Client: Which surface of the target does the binder cover? The target is a DUF2141 domain-containing protein from Flammeovirgaceae, possibly just one domain, and my design is a 66-residue minibinder.

Target: MKHIILGILFLANCAFLRIPNHPDKNELQLVIKDIKQHSGKIMIAVYNQEETYLDVIYKAITSPVDADVLNINIPDLPAGFYVISIFHDVNDNNELDTNFIGIPKEPFGFSNNVLGKFGPPSFSKAKVEVGPDKKTIVIDLR

Starting binder: EQRILDTSPSRGFSRAALRRYRRFAAEFARRRGGDDDDDEYTEEEEEIIRFYISLQLEVLQRLASQ

Here is the predicted structure of the unmutated complex.
Amino acid sequence: MKHIILGILFLANCAFLRIPNHPDKNELQLVIKDIKQHSGKIMIAVYNQEETYLDVIYKAITSPVDADVLNINIPDLPAGFYVISIFHDVNDNNELDTNFIGIPKEPFGFSNNVLGKFGPPSFSKAKVEVGPDKKTIVIDLR
Amino acid sequence: EQRILDTSPSRGFSRAALRRYRRFAAEFARRRGGDDDDDEYTEEEEEIIRFYISLQLEVLQRLASQ
Repeated sequence: MKHIILGILFLANCAFLRIPNHPDKNELQLVIKDIKQHSGKIMIAVYNQEETYLDVIYKAITSPVDADVLNINIPDLPAGFYVISIFHDVNDNNELDTNFIGIPKEPFGFSNNVLGKFGPPSFSKAKVEVGPDKKTIVIDLR
Repeated sequence: EQRILDTSPSRGFSRAALRRYRRFAAEFARRRGGDDDDDEYTEEEEEIIRFYISLQLEVLQRLASQ
């Protein structure tokens, strides 16, 4: 019957419309806590591959600080694993406050709130998965 | 308001700076010897992380000035 064939085509079209969700339109909600000073801005570096982790920034975001907790949305992320590194530029001058040997003192954090014993955390410890279901992660500043 | 920075022009770290960081971190690791899994970090351990963060900030400053 014509209606049965049309119903099958409609179902096949739905299955053929297996077009993935917009894979470069996923997003990550970031909650930044333990902000000790309500001045300056948060600077965010997003890394999208273990092979380029800590060498090449995939996406960078800045946000002004006006509260003890900030909610930041990171848009347009292909599905995959990411590491988020954050830094609080307290003086809002894009310059580091450093000790006498040039090591910065400003607050920082990494996704999953992990650190490495001899530097930044490994990609595997710090990674978070981004997919069609929007995820919220929390990073505490140190 | 949030700003998404344009990373197209230059988002790579200086190779010379990365070599200095890696040498610094490797020397620190050798001096520490046996590692433990304590989650509390010493001031020296955070200084190594902060040294890396200074390199990251150099990249972010370039991007923000575009």

Consultant: The site spans several strands and their neighboring loops, mixing aliphatic, aromatic and charged side chains. Every structure and binding effect here is computed, not measured. The starting binder, our first parent, has no reliable placement on the target.

Client: What does Q2M+L5I do?

Consultant: It underperforms in silico. Both mutations sit in the binder's opening loop and strand. Neither mutant nor parent docks convincingly, so contacts offer no explanation.

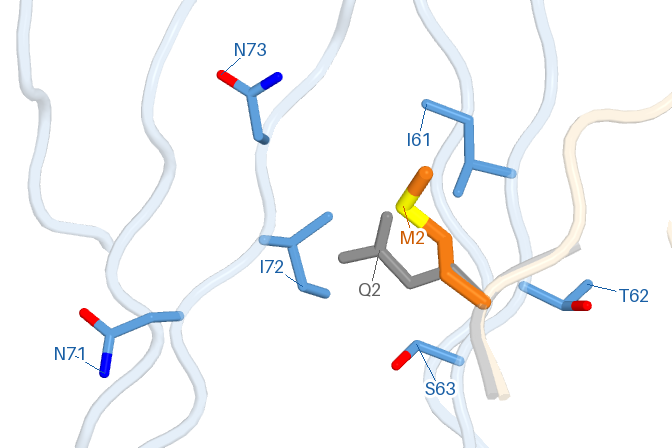
Q2M near target Ile61, Thr62 and Asn73, with the old side chain gray, the new one orange and target residues blue. Each close-up shows one of several predicted models, with close polar atoms joined by dashes; some don't hold up in repeat predictions, and the text doesn't count them.

Client: And E45S?

Consultant: The modelled interaction gets stronger, and this becomes the parent. The binder now has a credible pose, with Ser45, in its second helix, touching target Lys117 and hydrogen bonding to its backbone. A small hydroxyl group may fit against this loop more easily than a long carboxylate side chain.

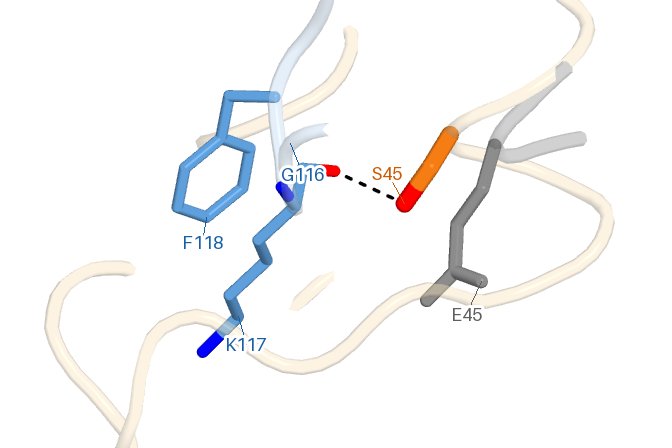
E45S beside target Gly116, Lys117 and Phe118.

Client: How does R50P fare?

Consultant: It is inferior by the score, and the pose becomes uncertain. In the parent, binder Arg50 lies against target Ile103, Pro104, Lys105 and Phe108, hydrogen bonding to the backbone of Lys105 and Glu106. Proline cannot donate those bonds and probably distorts the second helix.

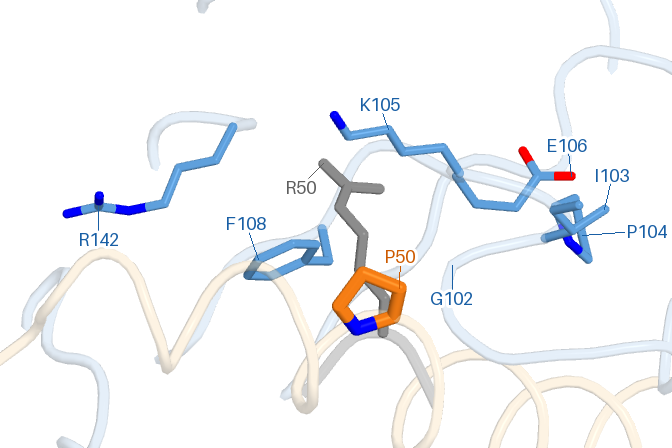
R50P with target Ile103, Lys105, Glu106 and Phe108.

Client: What about D39E+L60K?

Consultant: This mutant is predicted to bind more weakly, and no dependable pose remains. The parent's loop residue Asp39 pairs with target Lys125, while its Leu60 rests on target Met43, Ile57 and Phe87. A charge in that hydrophobic patch is the likelier problem, though the mutations are not separated.

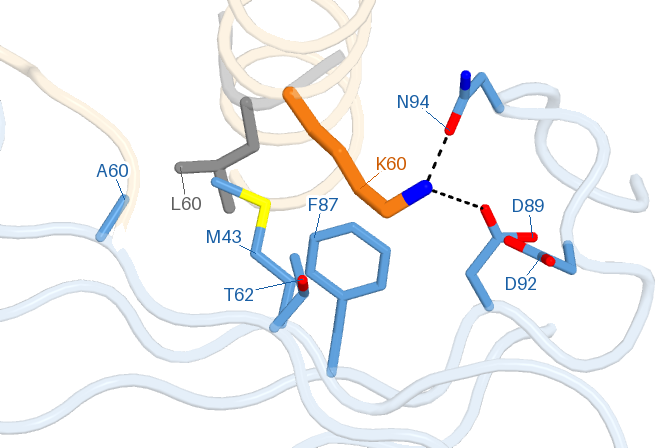
L60K near target Met43 and Phe87.

Client: F13L+L60I+Q61I?

Consultant: The modelled interaction gets weaker, with the placement again unclear. In the parent, binder Phe13 covers target Leu54, Asp55 and Ile57, Leu60 occupies its hydrophobic patch, and binder Gln61 touches target Asn94. Beta-branched isoleucines may suit the helix poorly, but any of the three could be responsible.

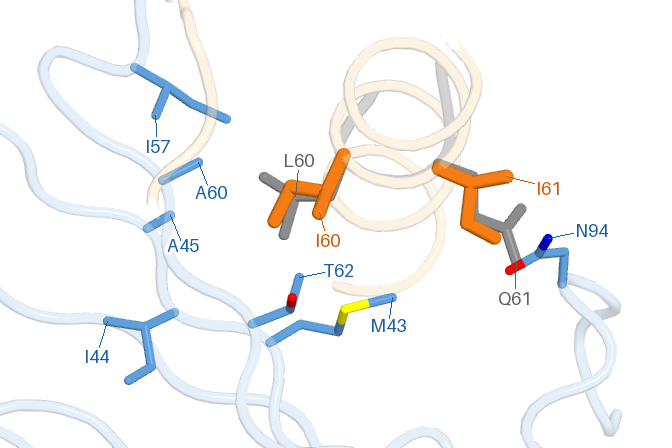
L60I and Q61I near target Met43, Ile57 and Asn94.

Client: What happens with E1I+E40W+Y41M+L57F?

Consultant: It ties with the parent in silico, so the parent stays. Binder Phe57 keeps leucine's contacts with target Phe87 and Leu96 and adds Met43, Asn94 and Glu95. Binder Ile1 settles on target Pro64, binder Met41 shifts from target Leu115 to Lys117, and binder Trp40 finds no lasting partner. The extra contacts bring no net gain.

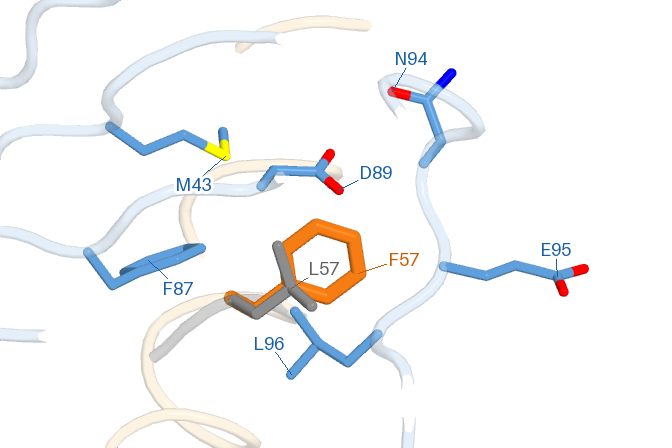
L57F among target Met43, Phe87 and Leu96.

Client: And D39Q+Y41S?

Consultant: The score is essentially unchanged, and neither is kept. Binder position 39 trades its salt bridge with target Lys125 for contact with Lys117, and binder position 41 lets go of target Leu115. This binder loop appears tolerant.

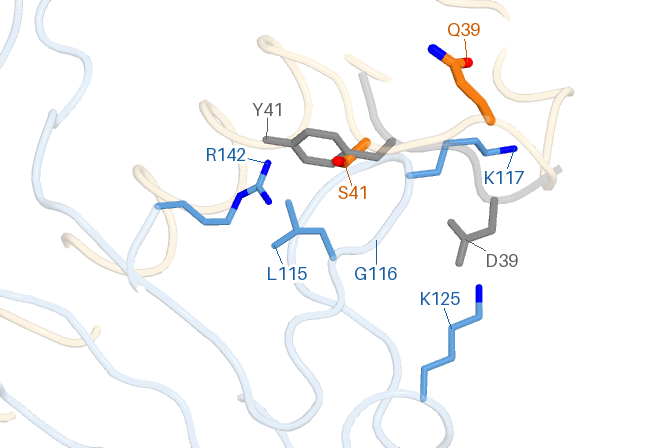
Y41S and D39Q near target Leu115, Lys117 and Lys125.

Client: How about S14L+L18M+I48V+Y52F?

Consultant: It outperforms the parent by a wide margin in silico, and all four carry forward. In the binder's first helix, Leu14 lies across target Asp55, Val56 and Ile57, where serine had no steady contact, and Met18 moves from target Asp55 to Leu54. In the second, Val48 retains target Phe118 but leaves Gly119. Binder Phe52 gives up tyrosine's hydrogen bonds to target Tyr47 and Leu54, keeps packing against Leu54 and Pro120, and adds Phe110. Better hydrophobic coverage plausibly explains the gain, though no single mutation can be credited.

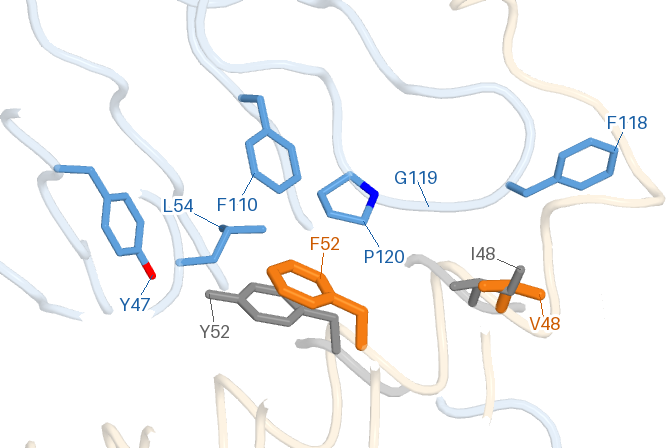
Y52F and I48V with target Leu54, Phe110, Phe118 and Pro120.

Client: What does M18Y do?

Consultant: It is predicted to bind much more weakly. Binder Tyr18 still touches target Leu54, but binder Phe52 loses target Phe110, and the salt bridge to target Asp55 passes from binder Arg22 to Arg15. The rigid ring may disturb packing that flexible methionine accommodates.

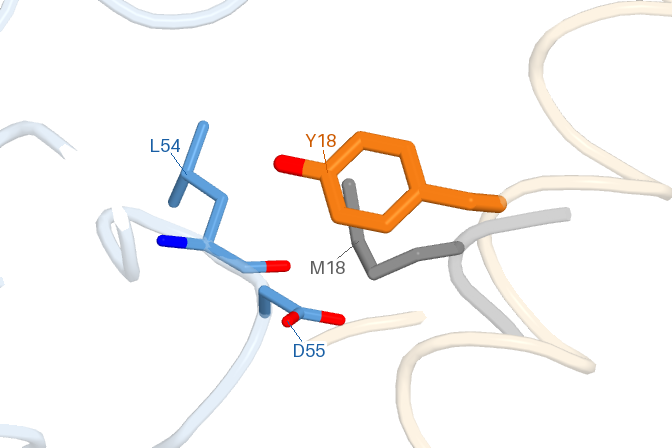
M18Y beside target Leu54 and Asp55.

Client: And I4E+L57I?

Consultant: This mutant is superior by the score and becomes the parent. On the binder's strand, position 4 leaves target Pro75 and forms a salt bridge with Lys59. Binder Ile57 exchanges target Met43 for Phe87 while keeping Glu106, and binder Arg11 now pairs with target Asp55. Charge matching and a different helix fit could both contribute.

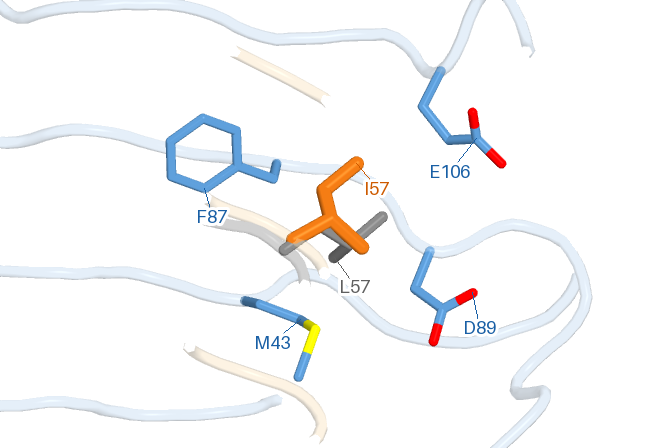
L57I near target Met43, Phe87 and Glu106.

Client: What about E1Q+F51Y+Q56M?

Consultant: The modelled interaction gets stronger, so all three are adopted. Binder Met56 lies on target Phe87 as glutamine did, and its nonpolar side chain may suit the ring better. Binder Leu14 also gains target Leu54. Yet binder Tyr51 loses phenylalanine's contacts with target Phe100 and Ile103, and binder position 1 still only grazes the target, so the cause is uncertain.

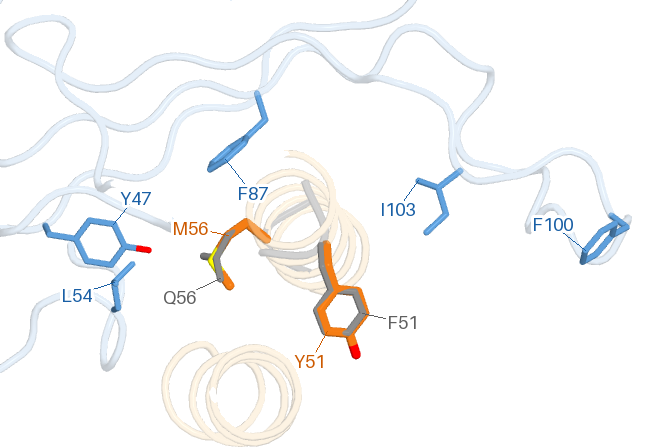
Q56M and F51Y with target Phe87, Phe100 and Ile103.

Client: T7P+D39Y+E46G?

Consultant: It performs about equally in silico, and the parent remains. Binder Pro7 rests on target Ile57 and Tyr58, without threonine's hydrogen bond to the Ile57 backbone. Binder Tyr39 touches target Lys117 but loses the salt bridge aspartate now makes there. Binder position 46 has no stable contact either way. New packing by binder Ile49 on target Pro120 might help offset the losses.

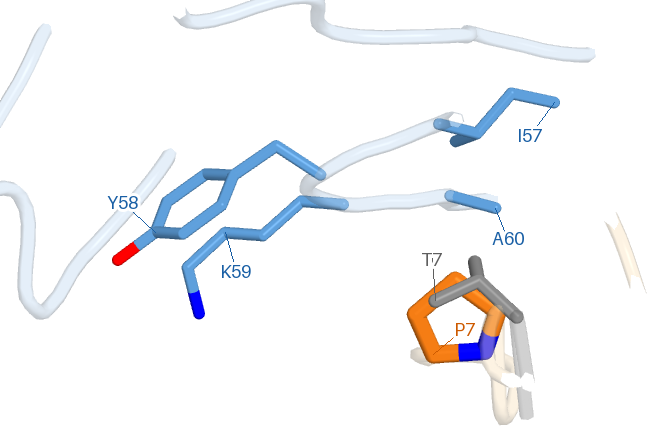
T7P beside target Ile57, Tyr58 and Lys59.

Client: How does Q2M+F52W fare?

Consultant: It underperforms in silico. Binder Met2 stays on target Ile61 but cannot make glutamine's hydrogen bond to the target Asn73 backbone. Binder Trp52 keeps target Pro120 and reaches Phe87 and Phe110 while leaving Leu54. The lost bond or the larger ring could account for the decline.

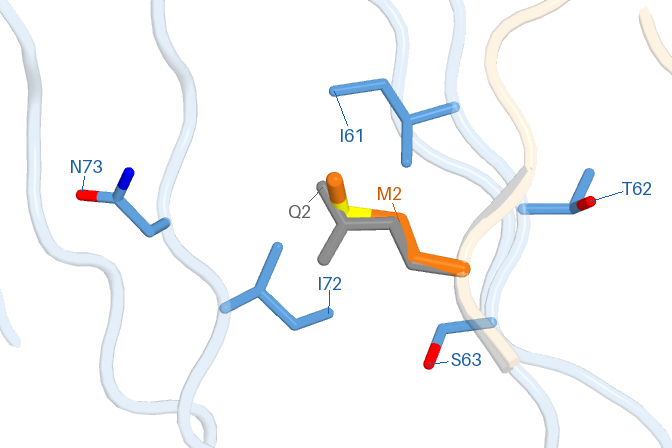
Q2M with target Ile61 and Asn73.

Client: And Q2Y+L5F+S54V+L60H?

Consultant: The modelled interaction gets far weaker. Binder Tyr2 also lacks the bond to target Asn73. Binder Phe5 preserves the backbone pairing with target Ala60, and binder Val54 gains target Pro104. Binder His60 contacts target Met43, Ala45 and Phe87 as leucine does, but brings a polar ring into a greasy site, a likely cost. Binder Ser10 and Arg11 also lose their bonds to target Ile57 and Asp55, respectively.

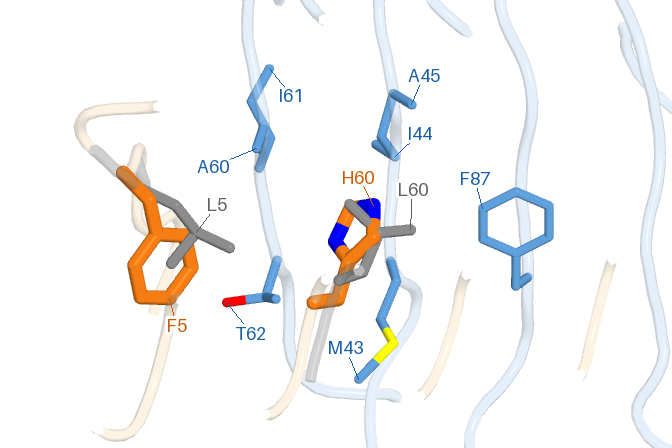
L60H and L5F with target Met43, Ala45, Ala60 and Phe87.

Client: What does R11H+F52M do?

Consultant: It is inferior by the score. Binder His11 hydrogen bonds to target Asp55 in place of arginine's salt bridge, and binder Arg15 loses its bridge there too. Binder Met52 holds target Pro120 but not Leu54. Poorer charge pairing and reduced packing may both matter.

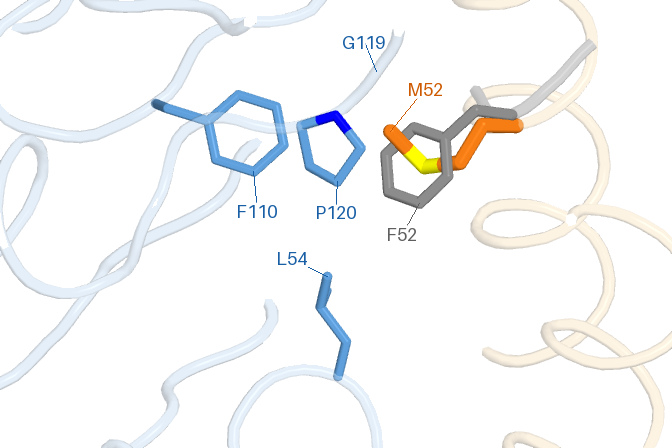
F52M near target Leu54 and Pro120.

Client: M56E+L60Y?

Consultant: This one is predicted to bind far more weakly. Binder Glu56 leaves target Phe87 to hydrogen bond with Tyr47 and Ser85, which may not repay the cost of burying a carboxylate. Binder Tyr60 keeps target Met43 and Phe87 but swaps Ala45 for Thr62. Binder Ser10 comes away from target Ile57, suggesting a wider disturbance.

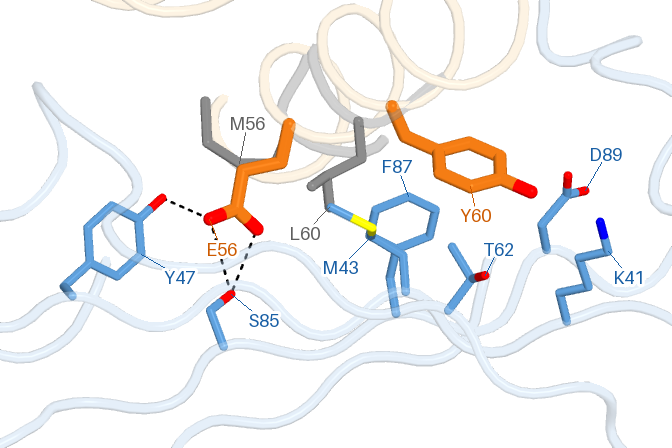
L60Y and M56E with target Met43, Tyr47, Ser85 and Phe87.

Client: What about F28A+D39F+I49F?

Consultant: The modelled interaction holds roughly level, and none is kept. Binder Ala28 gives up target Phe118, while binder Phe39 moves from target Lys117 onto that ring, perhaps compensating. Binder Phe49 retains target Phe108 and Gly119, trading Leu115 and Phe118 for Pro120.

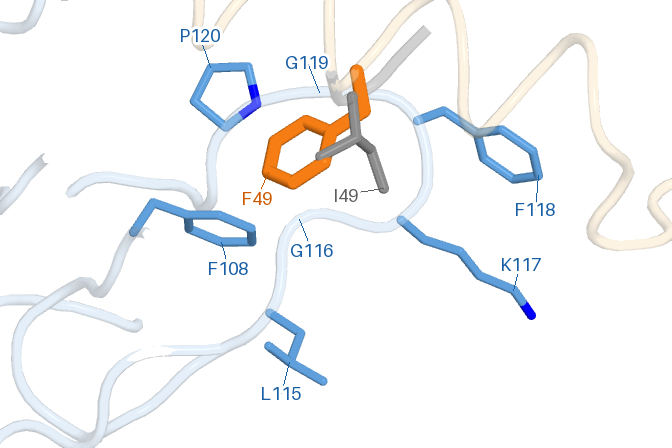
I49F among target Phe108, Leu115, Phe118 and Pro120.

Client: And L14W+R15K+V48F+L60Y?

Consultant: It underperforms heavily in silico. Binder Trp14 gains backbone hydrogen bonds to target Leu54 and Asp55 but loses Val56, and binder Lys15 only brushes target Asp55, which arginine bridged. Binder Phe48 stays on target Phe118, and binder Tyr60 bonds to the backbone of target Ile44 and Ala45. The larger rings may crowd the interface, since binder Thr7 loses target Lys59 and Ala60.

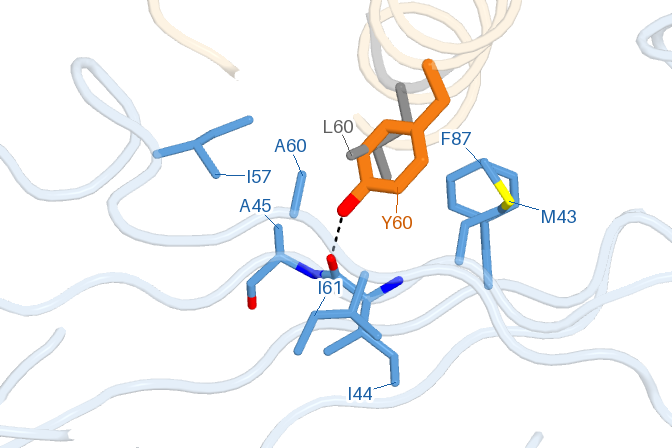
L60Y near target Met43, Ile44, Ala45 and Phe87.

Client: How does A25R fare?

Consultant: It is on a par with the parent by the score, and is not adopted. Binder Arg25, in the first helix, reaches target Phe118, which alanine did not, but binder Asp39 loses its salt bridge with target Lys117. The effects may cancel.

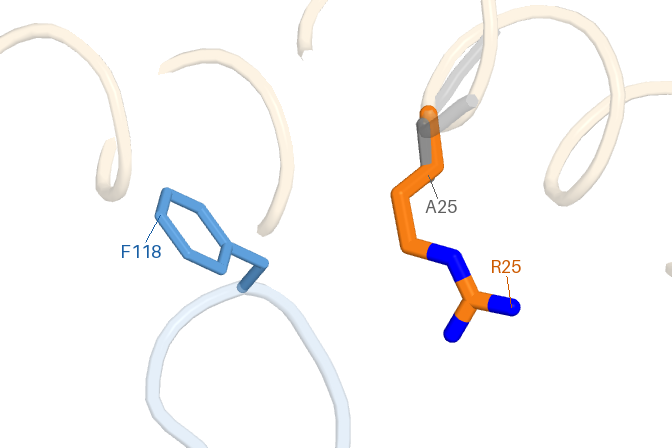
A25R beside target Phe118.

Client: Which design is best overall?

Consultant: The one combining E45S, S14L+L18M+I48V+Y52F, I4E+L57I and E1Q+F51Y+Q56M. It is far superior to the start by the score, with a confidently predicted interface.

Final binder: QQRELDTSPSRGFLRAAMRRYRRFAAEFARRRGGDDDDDEYTEESEEVIRYFISLMIEVLQRLASQ

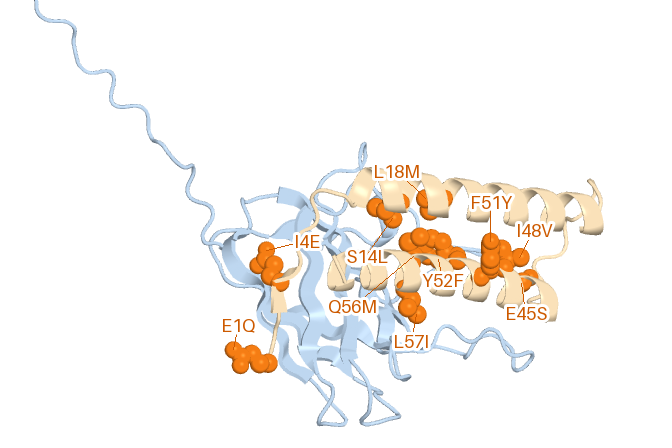
The whole final complex, with the target pale blue, the binder pale orange and side chains that differ from the start as orange spheres.

Client: So what does this target want from a binder?

Consultant: The predictions favor hydrophobic side chains of moderate size. Binder Leu14, Met18 and Phe52 gather around target Leu54. Binder Ile53, Met56, Ile57 and Leu60 cover target Phe87, while binder Val48 and Ile49 meet target Phe118.

Polar contacts frame that core. Binder Arg3 and Leu5 pair through their backbones with target Thr62 and Ala60, binder Gln2 bonds to the target Asn73 backbone, and binder Arg11 and Arg15 complement target Asp55. The predictions also favor serine over glutamate at binder position 45, and arginine over proline at 50. Binder loop positions 39 to 41 appear permissive.

Avoid tyrosine at binder position 18, and be wary of charge at 56 or of replacing Phe52 or Leu60. Every mutant altering Leu60 underperforms in silico, although each carries other mutations too. Added bulk and new hydrogen bonds do not reliably strengthen predicted binding.